The surface this nanobody covers combines a stretch of β-strands with neighboring loops, where proline, valine and aromatic side chains lie among charged ones. It belongs to a Cupin 2 conserved barrel domain protein from Thermovirga.

Target sequence: MKKGNFYLMPEGEKGQEIIEKLLENQAMWIERITSFGSKTPEGVWYDQDTDEWVLLVKGRAQLEFEDGFLLDLNEGDWVFIPAGERHRVTYTSFDPSCLWLAIHMKKPGERP

Starting nanobody: EVQLVESGGGLVQAGGSLRLSCVASGISLNGYISAWYRQPPGNERDWVATIQDEKPDYADSVKGRFTVSRDNAKNTLYLQMNSLEPEDTATYYCWDQSVFIWGQGTLVTVSS

The two are predicted to dock like this:
Amino acid sequence: MKKGNFYLMPEGEKGQEIIEKLLENQAMWIERITSFGSKTPEGVWYDQDTDEWVLLVKGRAQLEFEDGFLLDLNEGDWVFIPAGERHRVTYTSFDPSCLWLAIHMKKPGERP
Amino acid sequence: EVQLVESGGGLVQAGGSLRLSCVASGISLNGYISAWYRQPPGNERDWVATIQDEKPDYADSVKGRFTVSRDNAKNTLYLQMNSLEPEDTATYYCWDQSVFIWGQGTLVTVSS
């Protein structure tokens, strides 16, 4: 049995982000992400092989997709990002810091 | 202690080649996005190349001349720079997603 408290966030400096893998098996992994006013550096795009479901538990954020679409996220919002859909984070709040729950879903028959 | 340390910079004549290294300690680069940036004298930091899951991406100004790669066994990110031009003169920095940190940089000077 494993137990934790999602709201017991790590400490971080302004501009940082901390990624913690909470659970992983052959089908998926779950991350807690804490963003301290960070944003994806220019030129970097997330382009992952997994489907991602992400919930913004605390704070405010903005995502950018490759076609220039900007998606504002408030506390409680979630988004599903299919594998290969390029995206980046253009804004995260610092006061309060952002708390994210991310679930990455592996395709059947792919590596664990 | 988590660190990124760049090396391999130096003085080279136009048309020459250099290979930059970025050694990570305290974290693993495997499974995360790594990137190279450069800051020309008196200018802003520009994106050069990204690698995620063995998939490289390049700024247009360096495509065909630069190659990014990563050796997970050595926990090292590389940038092979060929056909160097004076406009490539800059301090080169590596960046990694896992801890949102930058290295100290390594200077590349390309003389005409």

All structures and effects on binding here are computed, and none has been tested by experiment. Numbering is sequential along each chain, with no antibody scheme. Substitutions are always in the binder, and each variant is compared with its parent, the best design so far.

## Y32F, D53Y, D57T and F100L

Binder Y32 rests on target I19, D53 sits near the like-charged D49, D57 forms a salt bridge with R86, and F100 lies against E17, S38 and K39. What happens when all four change?

The modelled interface deteriorates sharply, and no reliable binding pose emerges. The loss cannot be assigned to any one substitution.

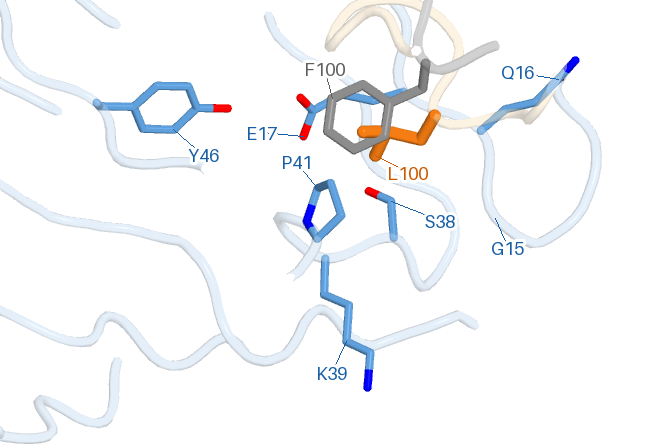
F100L beside target E17, S38 and K39, with the old side chain gray, the new one orange and target residues blue. The close-ups each come from a single predicted structure, whose polar contacts are dashed; only those that persist from model to model count as bonds in the text.

## N30E, D53N and S98R

In CDR1, N30 has no steady partner; in CDR2, D53 faces target D49; in CDR3, S98 grazes target E17 and I19. How does redistributing charge here play out?

The modelled interface improves, and this variant becomes the parent. R98 hydrogen-bonds to the backbone of target I19, N53 brushes target D47 to D49, and E30 stays free. Relieved repulsion and the new backbone bonding may both contribute.

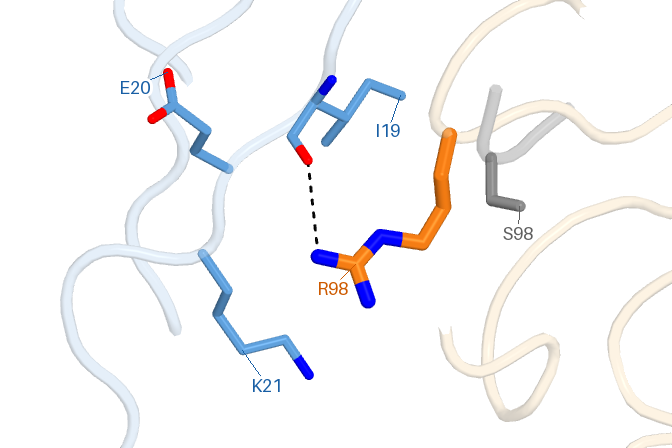
S98R near target I19, E20 and K21.

## F100R

The parent's F100, in CDR3, spreads across target Q16, E17, S38, K39 and P41. With a glutamate nearby, can arginine take its place?

A large deterioration follows, leaving the modelled interface without a dependable pose. This patch probably suits a flat ring better than a flexible, charged chain.

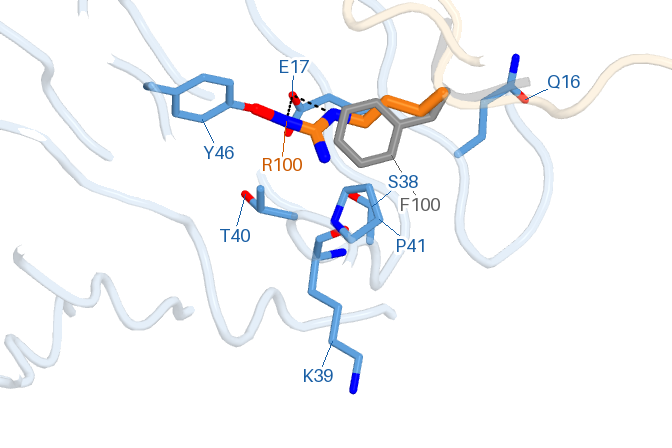
F100R among target Q16, E17, K39 and P41.

## D57I, R98S and F100I

D57 pairs with target R86, R98 bonds to the backbone of target I19, and F100 covers the patch around target S38. What do two isoleucines and a return to serine bring?

The modelled interface deteriorates greatly, and the binder cannot be placed with confidence. Losing the ring is a plausible cause, though it is not isolated here.

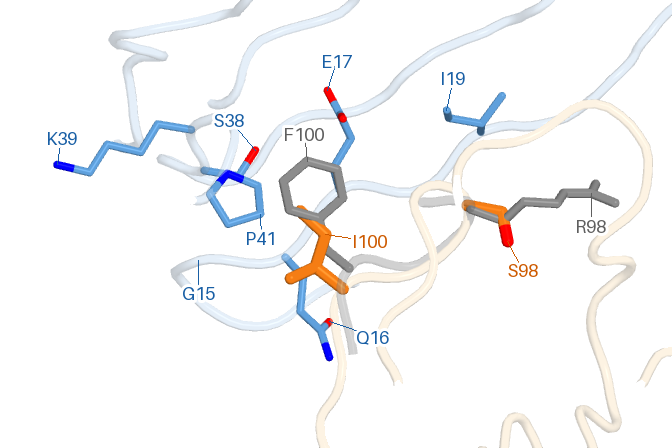
F100I and R98S with target E17, I19, S38 and P41.

## R98H

R98 holds target I19 partly through its own main chain. Does it matter if the side chain becomes histidine?

The modelled interface holds about level, and the parent stays. H98 only skims target E17, and binder Y32 loses a hydrogen bond to target E31. Arginine itself therefore seems dispensable.

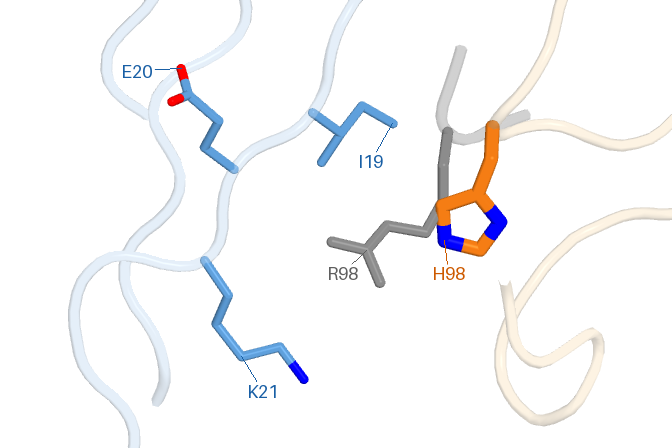
R98H beside target I19, E20 and K21.

## Y32F, T50V and Q52Y

Y32 touches target I19 and K21 and bonds to E31. In CDR2, T50 grazes target G43 and V44, while Q52 hydrogen-bonds to the target backbone at W45 and D47. Would more hydrophobic side chains suit these sites?

Together they make the modelled interface deteriorate severely, with no trustworthy pose. Removing the Y32 hydroxyl and Q52 amide may sacrifice useful hydrogen bonds.

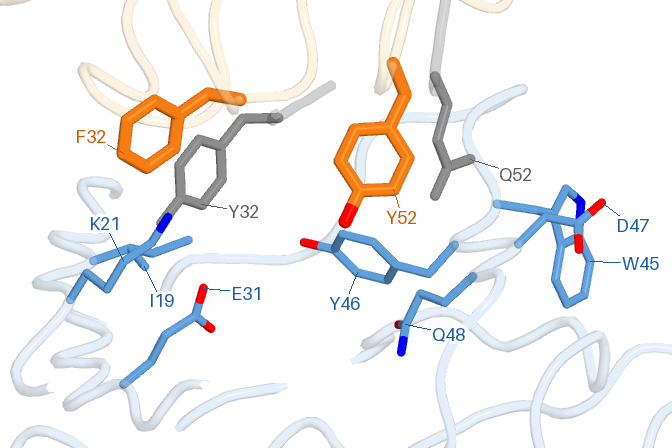
Q52Y and Y32F with target I19, E31, W45 and D47.

## Y32T, T50F, Q52K and D57N

The same three positions change again, along with D57, the partner of target R86. How does the binder fare with a ring removed at 32 and another added at 50?

No clear pose forms, and the modelled interface deteriorates steeply. Lost Y32 and Q52 contacts, or crowding by F50, could each be responsible.

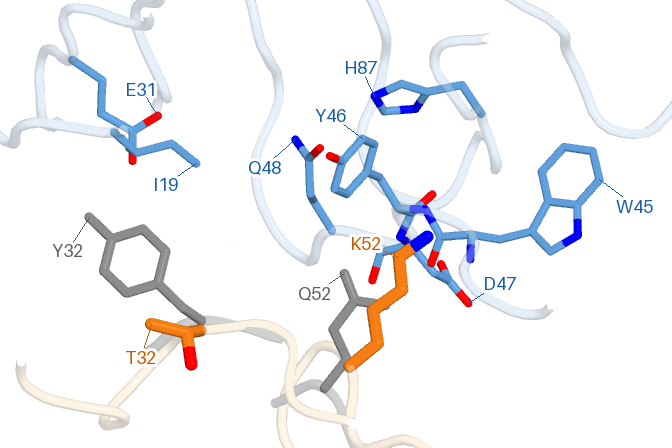
Q52K and Y32T, laid onto the parent's pose, near target I19, E31, W45 and D47.

## Y32G, K55T and V99I

Y32 engages target I19, K21 and E31, whereas K55 has no steady contact in this parent and V99 just reaches target Q16 and E17. What follows from replacing this trio?

The modelled interface deteriorates, and the pose is uncertain. Glycine is the natural suspect, since it removes a well-connected side chain and can loosen CDR1, but the other substitutions may share the blame.

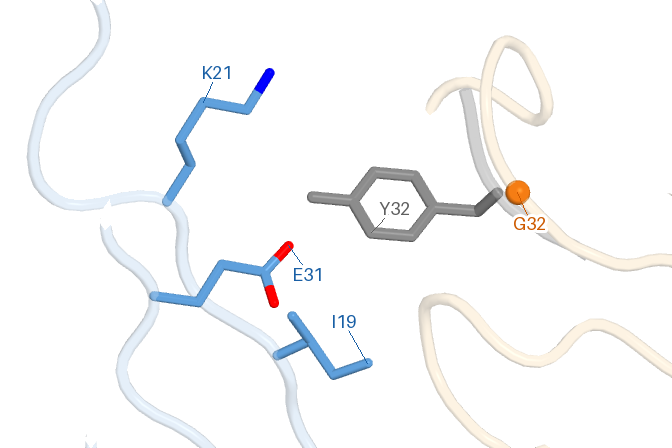
Y32G opposite target I19, K21 and E31.

## D57Y and F100E

D57 meets target R86, and F100 has target K39 among its neighbors. Can acid and aromatic character trade places?

The modelled interface deteriorates heavily, with no settled pose. The salt bridge is no longer possible, and glutamate probably makes a poor replacement for the broad face of a ring.

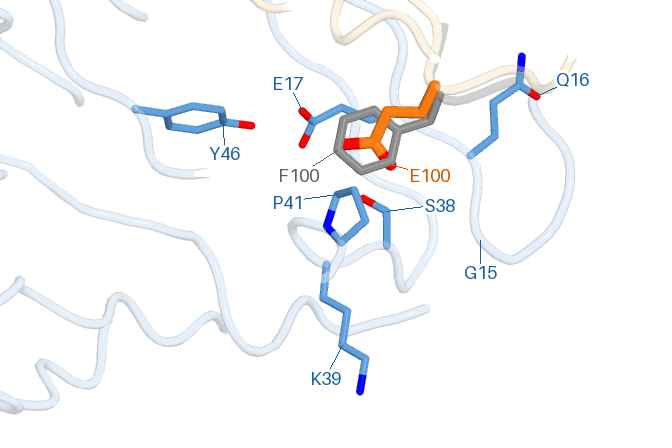
F100E amid target E17, S38, K39 and P41.

## F100W

F100 contacts target Q16, E17, S38, K39 and P41. What does a larger ring system do there?

The modelled interface is essentially unchanged, so the parent keeps phenylalanine. W100 touches the same residues, suggesting that an aromatic face fits this patch while extra area adds little.

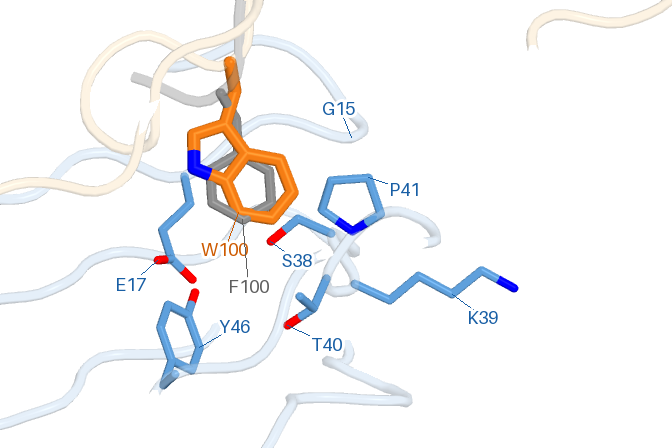
F100W beside target E17, S38, K39 and P41.

## I33L

I33, in CDR1, leans on target V44 and Y46. Does moving a single branch of its side chain make a difference?

It does: the modelled interface improves greatly, and L33 is carried forward. Leucine keeps the same partners, while framework Y37 regains contact with target V44. Its shape may fit this hydrophobic spot better, although the contacts alone hardly explain so large a gain.

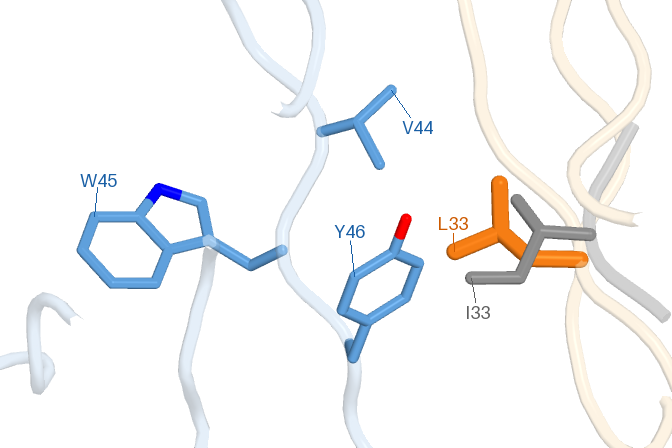
I33L against target V44, W45 and Y46.

## L33Y and W95Y

L33 sits on target V44 and Y46, and CDR3's W95 on target P41 and V44. How do two tyrosines serve on this loop?

The modelled interface deteriorates drastically and has no convincing pose. Tyrosine may be too bulky at 33, or offer too little nonpolar surface at 95.

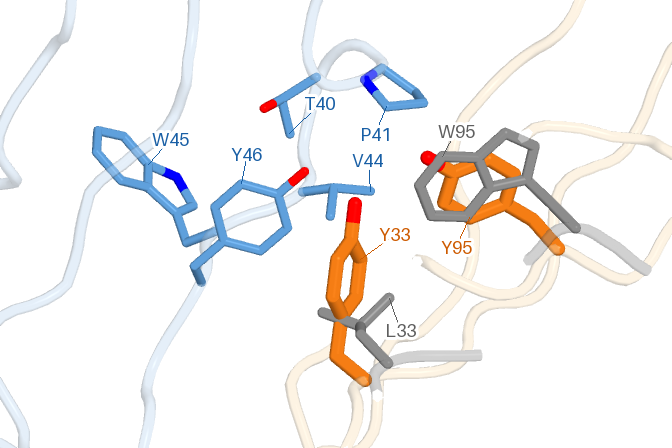
L33Y and W95Y over target P41, V44 and Y46.

## T50D and D57N

T50 lightly touches target V44, and D57 still bridges to target R86. What comes of moving the negative charge within CDR2?

An improvement in the modelled interface makes this the new parent. D50 grazes target G43 and V44, N57 only brushes target R86, and L33 slips off target Y46. These contacts do not explain the gain, but the salt bridge appears unnecessary in this setting.

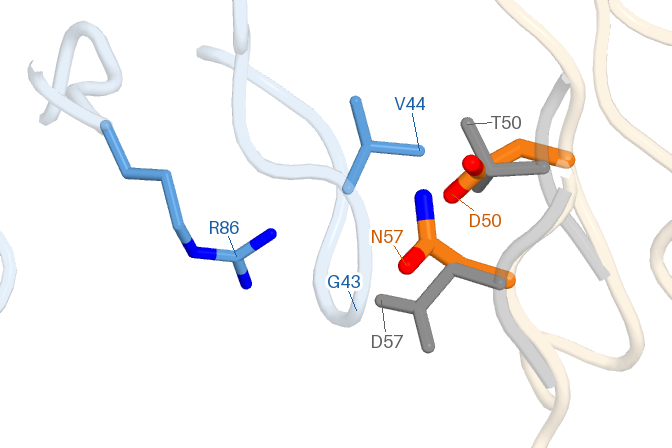
T50D and D57N near target G43, V44 and R86.

## S28D, L29F, G31L and V99A

S28, L29 and G31 in CDR1 lack steady target contacts, while V99 has a backbone hydrogen bond with target Q16. Is anything changed by reworking these mostly unengaged positions?

The modelled interface improves, and all four substitutions pass into the parent. L31 settles against target W29, Y32 bonds to that same tryptophan, and E30 pairs with target K21, though it also nears the like-charged E24. D28 and F29 stay free, A99 skims target E17, and some contacts with target I19 are lost. Broader engagement by CDR1 plausibly outweighs the losses.

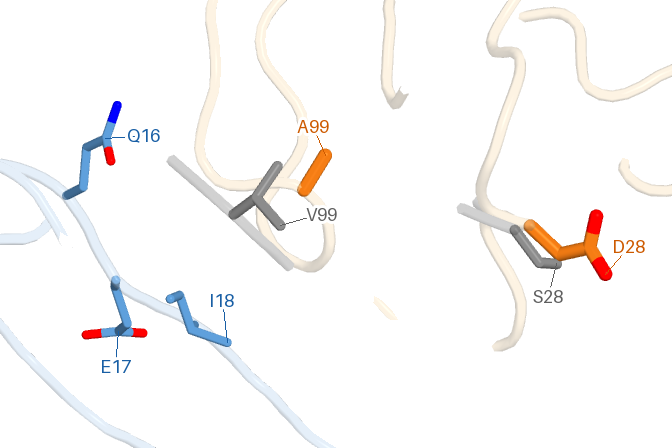
V99A and S28D, with target Q16, E17 and I18.

## L33Y and D50I

In this parent L33 again touches both target V44 and Y46, with D50 at the edge of target G43 and V44. Will the loop accept more bulk?

The modelled interface deteriorates markedly, and the pose is unresolved. Crowding by Y33 would fit both variants containing it, but losing D50 may also matter.

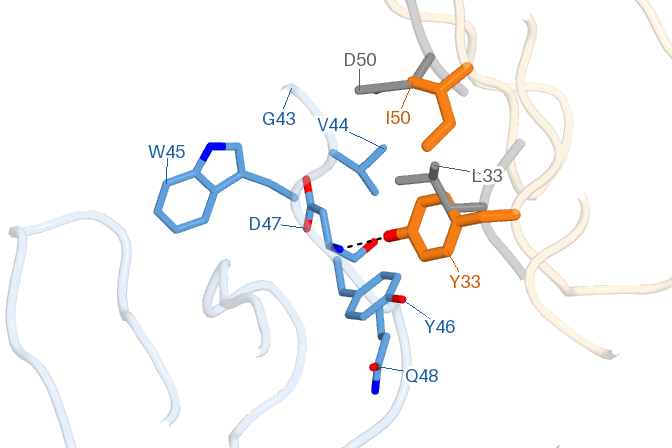
L33Y and D50I along target G43, V44 and Y46.

## Y32H and L33Y

Y32 lies against target I19 and hydrogen-bonds to W29 and E31, while L33 covers target V44 and Y46. What if the tyrosine moves along one place, with histidine behind it?

The result is a steep deterioration of the modelled interface, without a credible pose. Y33 again falls under suspicion, though it is never tested alone, and the shorter histidine may miss the partners of Y32.

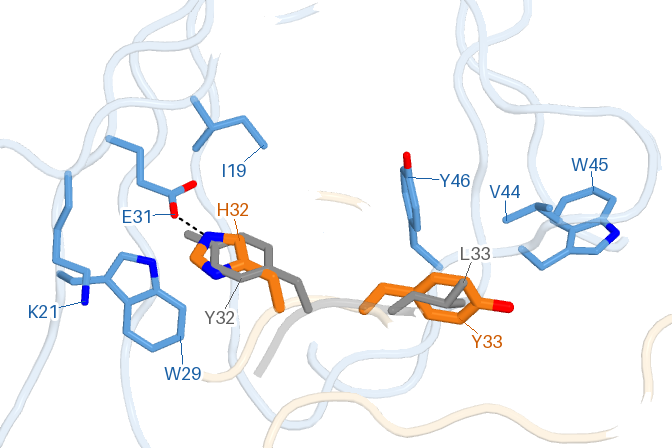
Y32H and L33Y with target I19, W29, E31, V44 and Y46.

## K55T and A99H

K55, in CDR2, now forms salt bridges with target D47 and D49 and bonds to the D47 backbone. A99 scarcely reaches target E17. How does shortening one and enlarging the other balance out?

On balance the modelled interface deteriorates. H99 finds target I18, but T55 has no steady partner, and L31 and Y32 lose their contacts with target W29. The new packing probably cannot repay these losses.

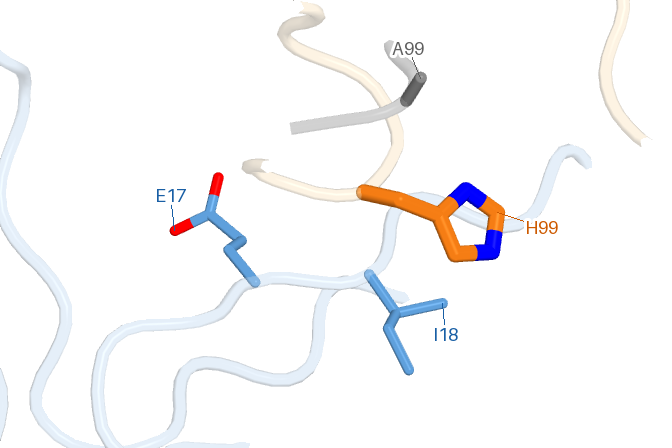
A99H beside target E17 and I18.

## K55Y, A99Q and F100Y

K55 holds target D47 and D49, A99 sits lightly by target E17, and F100 covers target Q16, E17 and S38. What do three neutral hydrogen-bonding side chains offer?

The modelled interface deteriorates sharply. Y100 keeps the ring's contacts and bonds to target Y46 and the E17 backbone, and Q99 makes a backbone hydrogen bond with target Q16. Y55, however, is unengaged, and L31 leaves target W29. Both losses echo the previous variant and may outweigh the added bonds.

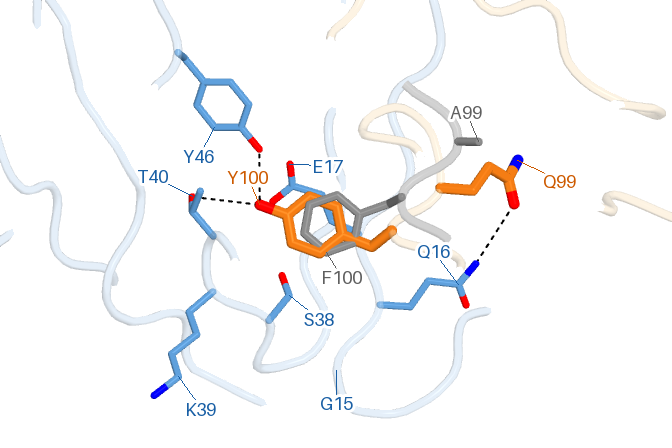
F100Y and A99Q with target Q16, E17, S38 and Y46.

## What the target asks of a binder

The best design overall is the variant that introduces S28D, L29F, G31L and V99A, and it also carries N30E, I33L, T50D, D53N, D57N and S98R. Its modelled interface is confidently predicted and greatly improved over the start.

Final nanobody: EVQLVESGGGLVQAGGSLRLSCVASGIDFELYLSAWYRQPPGNERDWVADIQNEKPNYADSVKGRFTVSRDNAKNTLYLQMNSLEPEDTATYYCWDQRAFIWGQGTLVTVSS

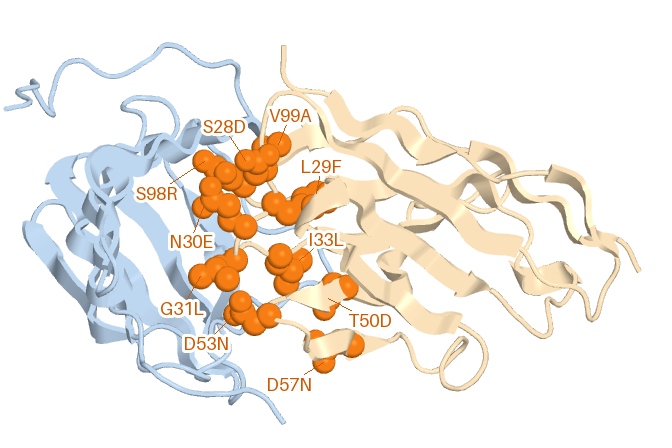
The final complex, with the target pale blue, the binder pale orange and side chains that differ from the start as orange spheres.

The predictions favor a hydrophobic cover over the target loop from P41 to Y46, made of leucine at binder position 33 and the aromatics Y37, W47, W95 and W102. On the target's strands, they favor binder Y32 for packing and hydrogen bonding around I19, W29 and E31, with L31 alongside. Position 100 suits phenylalanine or tryptophan. Facing the target's acidic D47 and D49, the preferred arrangement is a backbone-bonding Q52, a neutral N53 and a positive K55.

The predictions disfavor arginine at 100, and also combinations that remove that position's ring, put tyrosine at 33, or replace Y32, Q52 or K55. The preferences for leucine over isoleucine at 33 and for a ring over arginine at 100 rest on single substitutions; the others are inferred from contacts and grouped changes.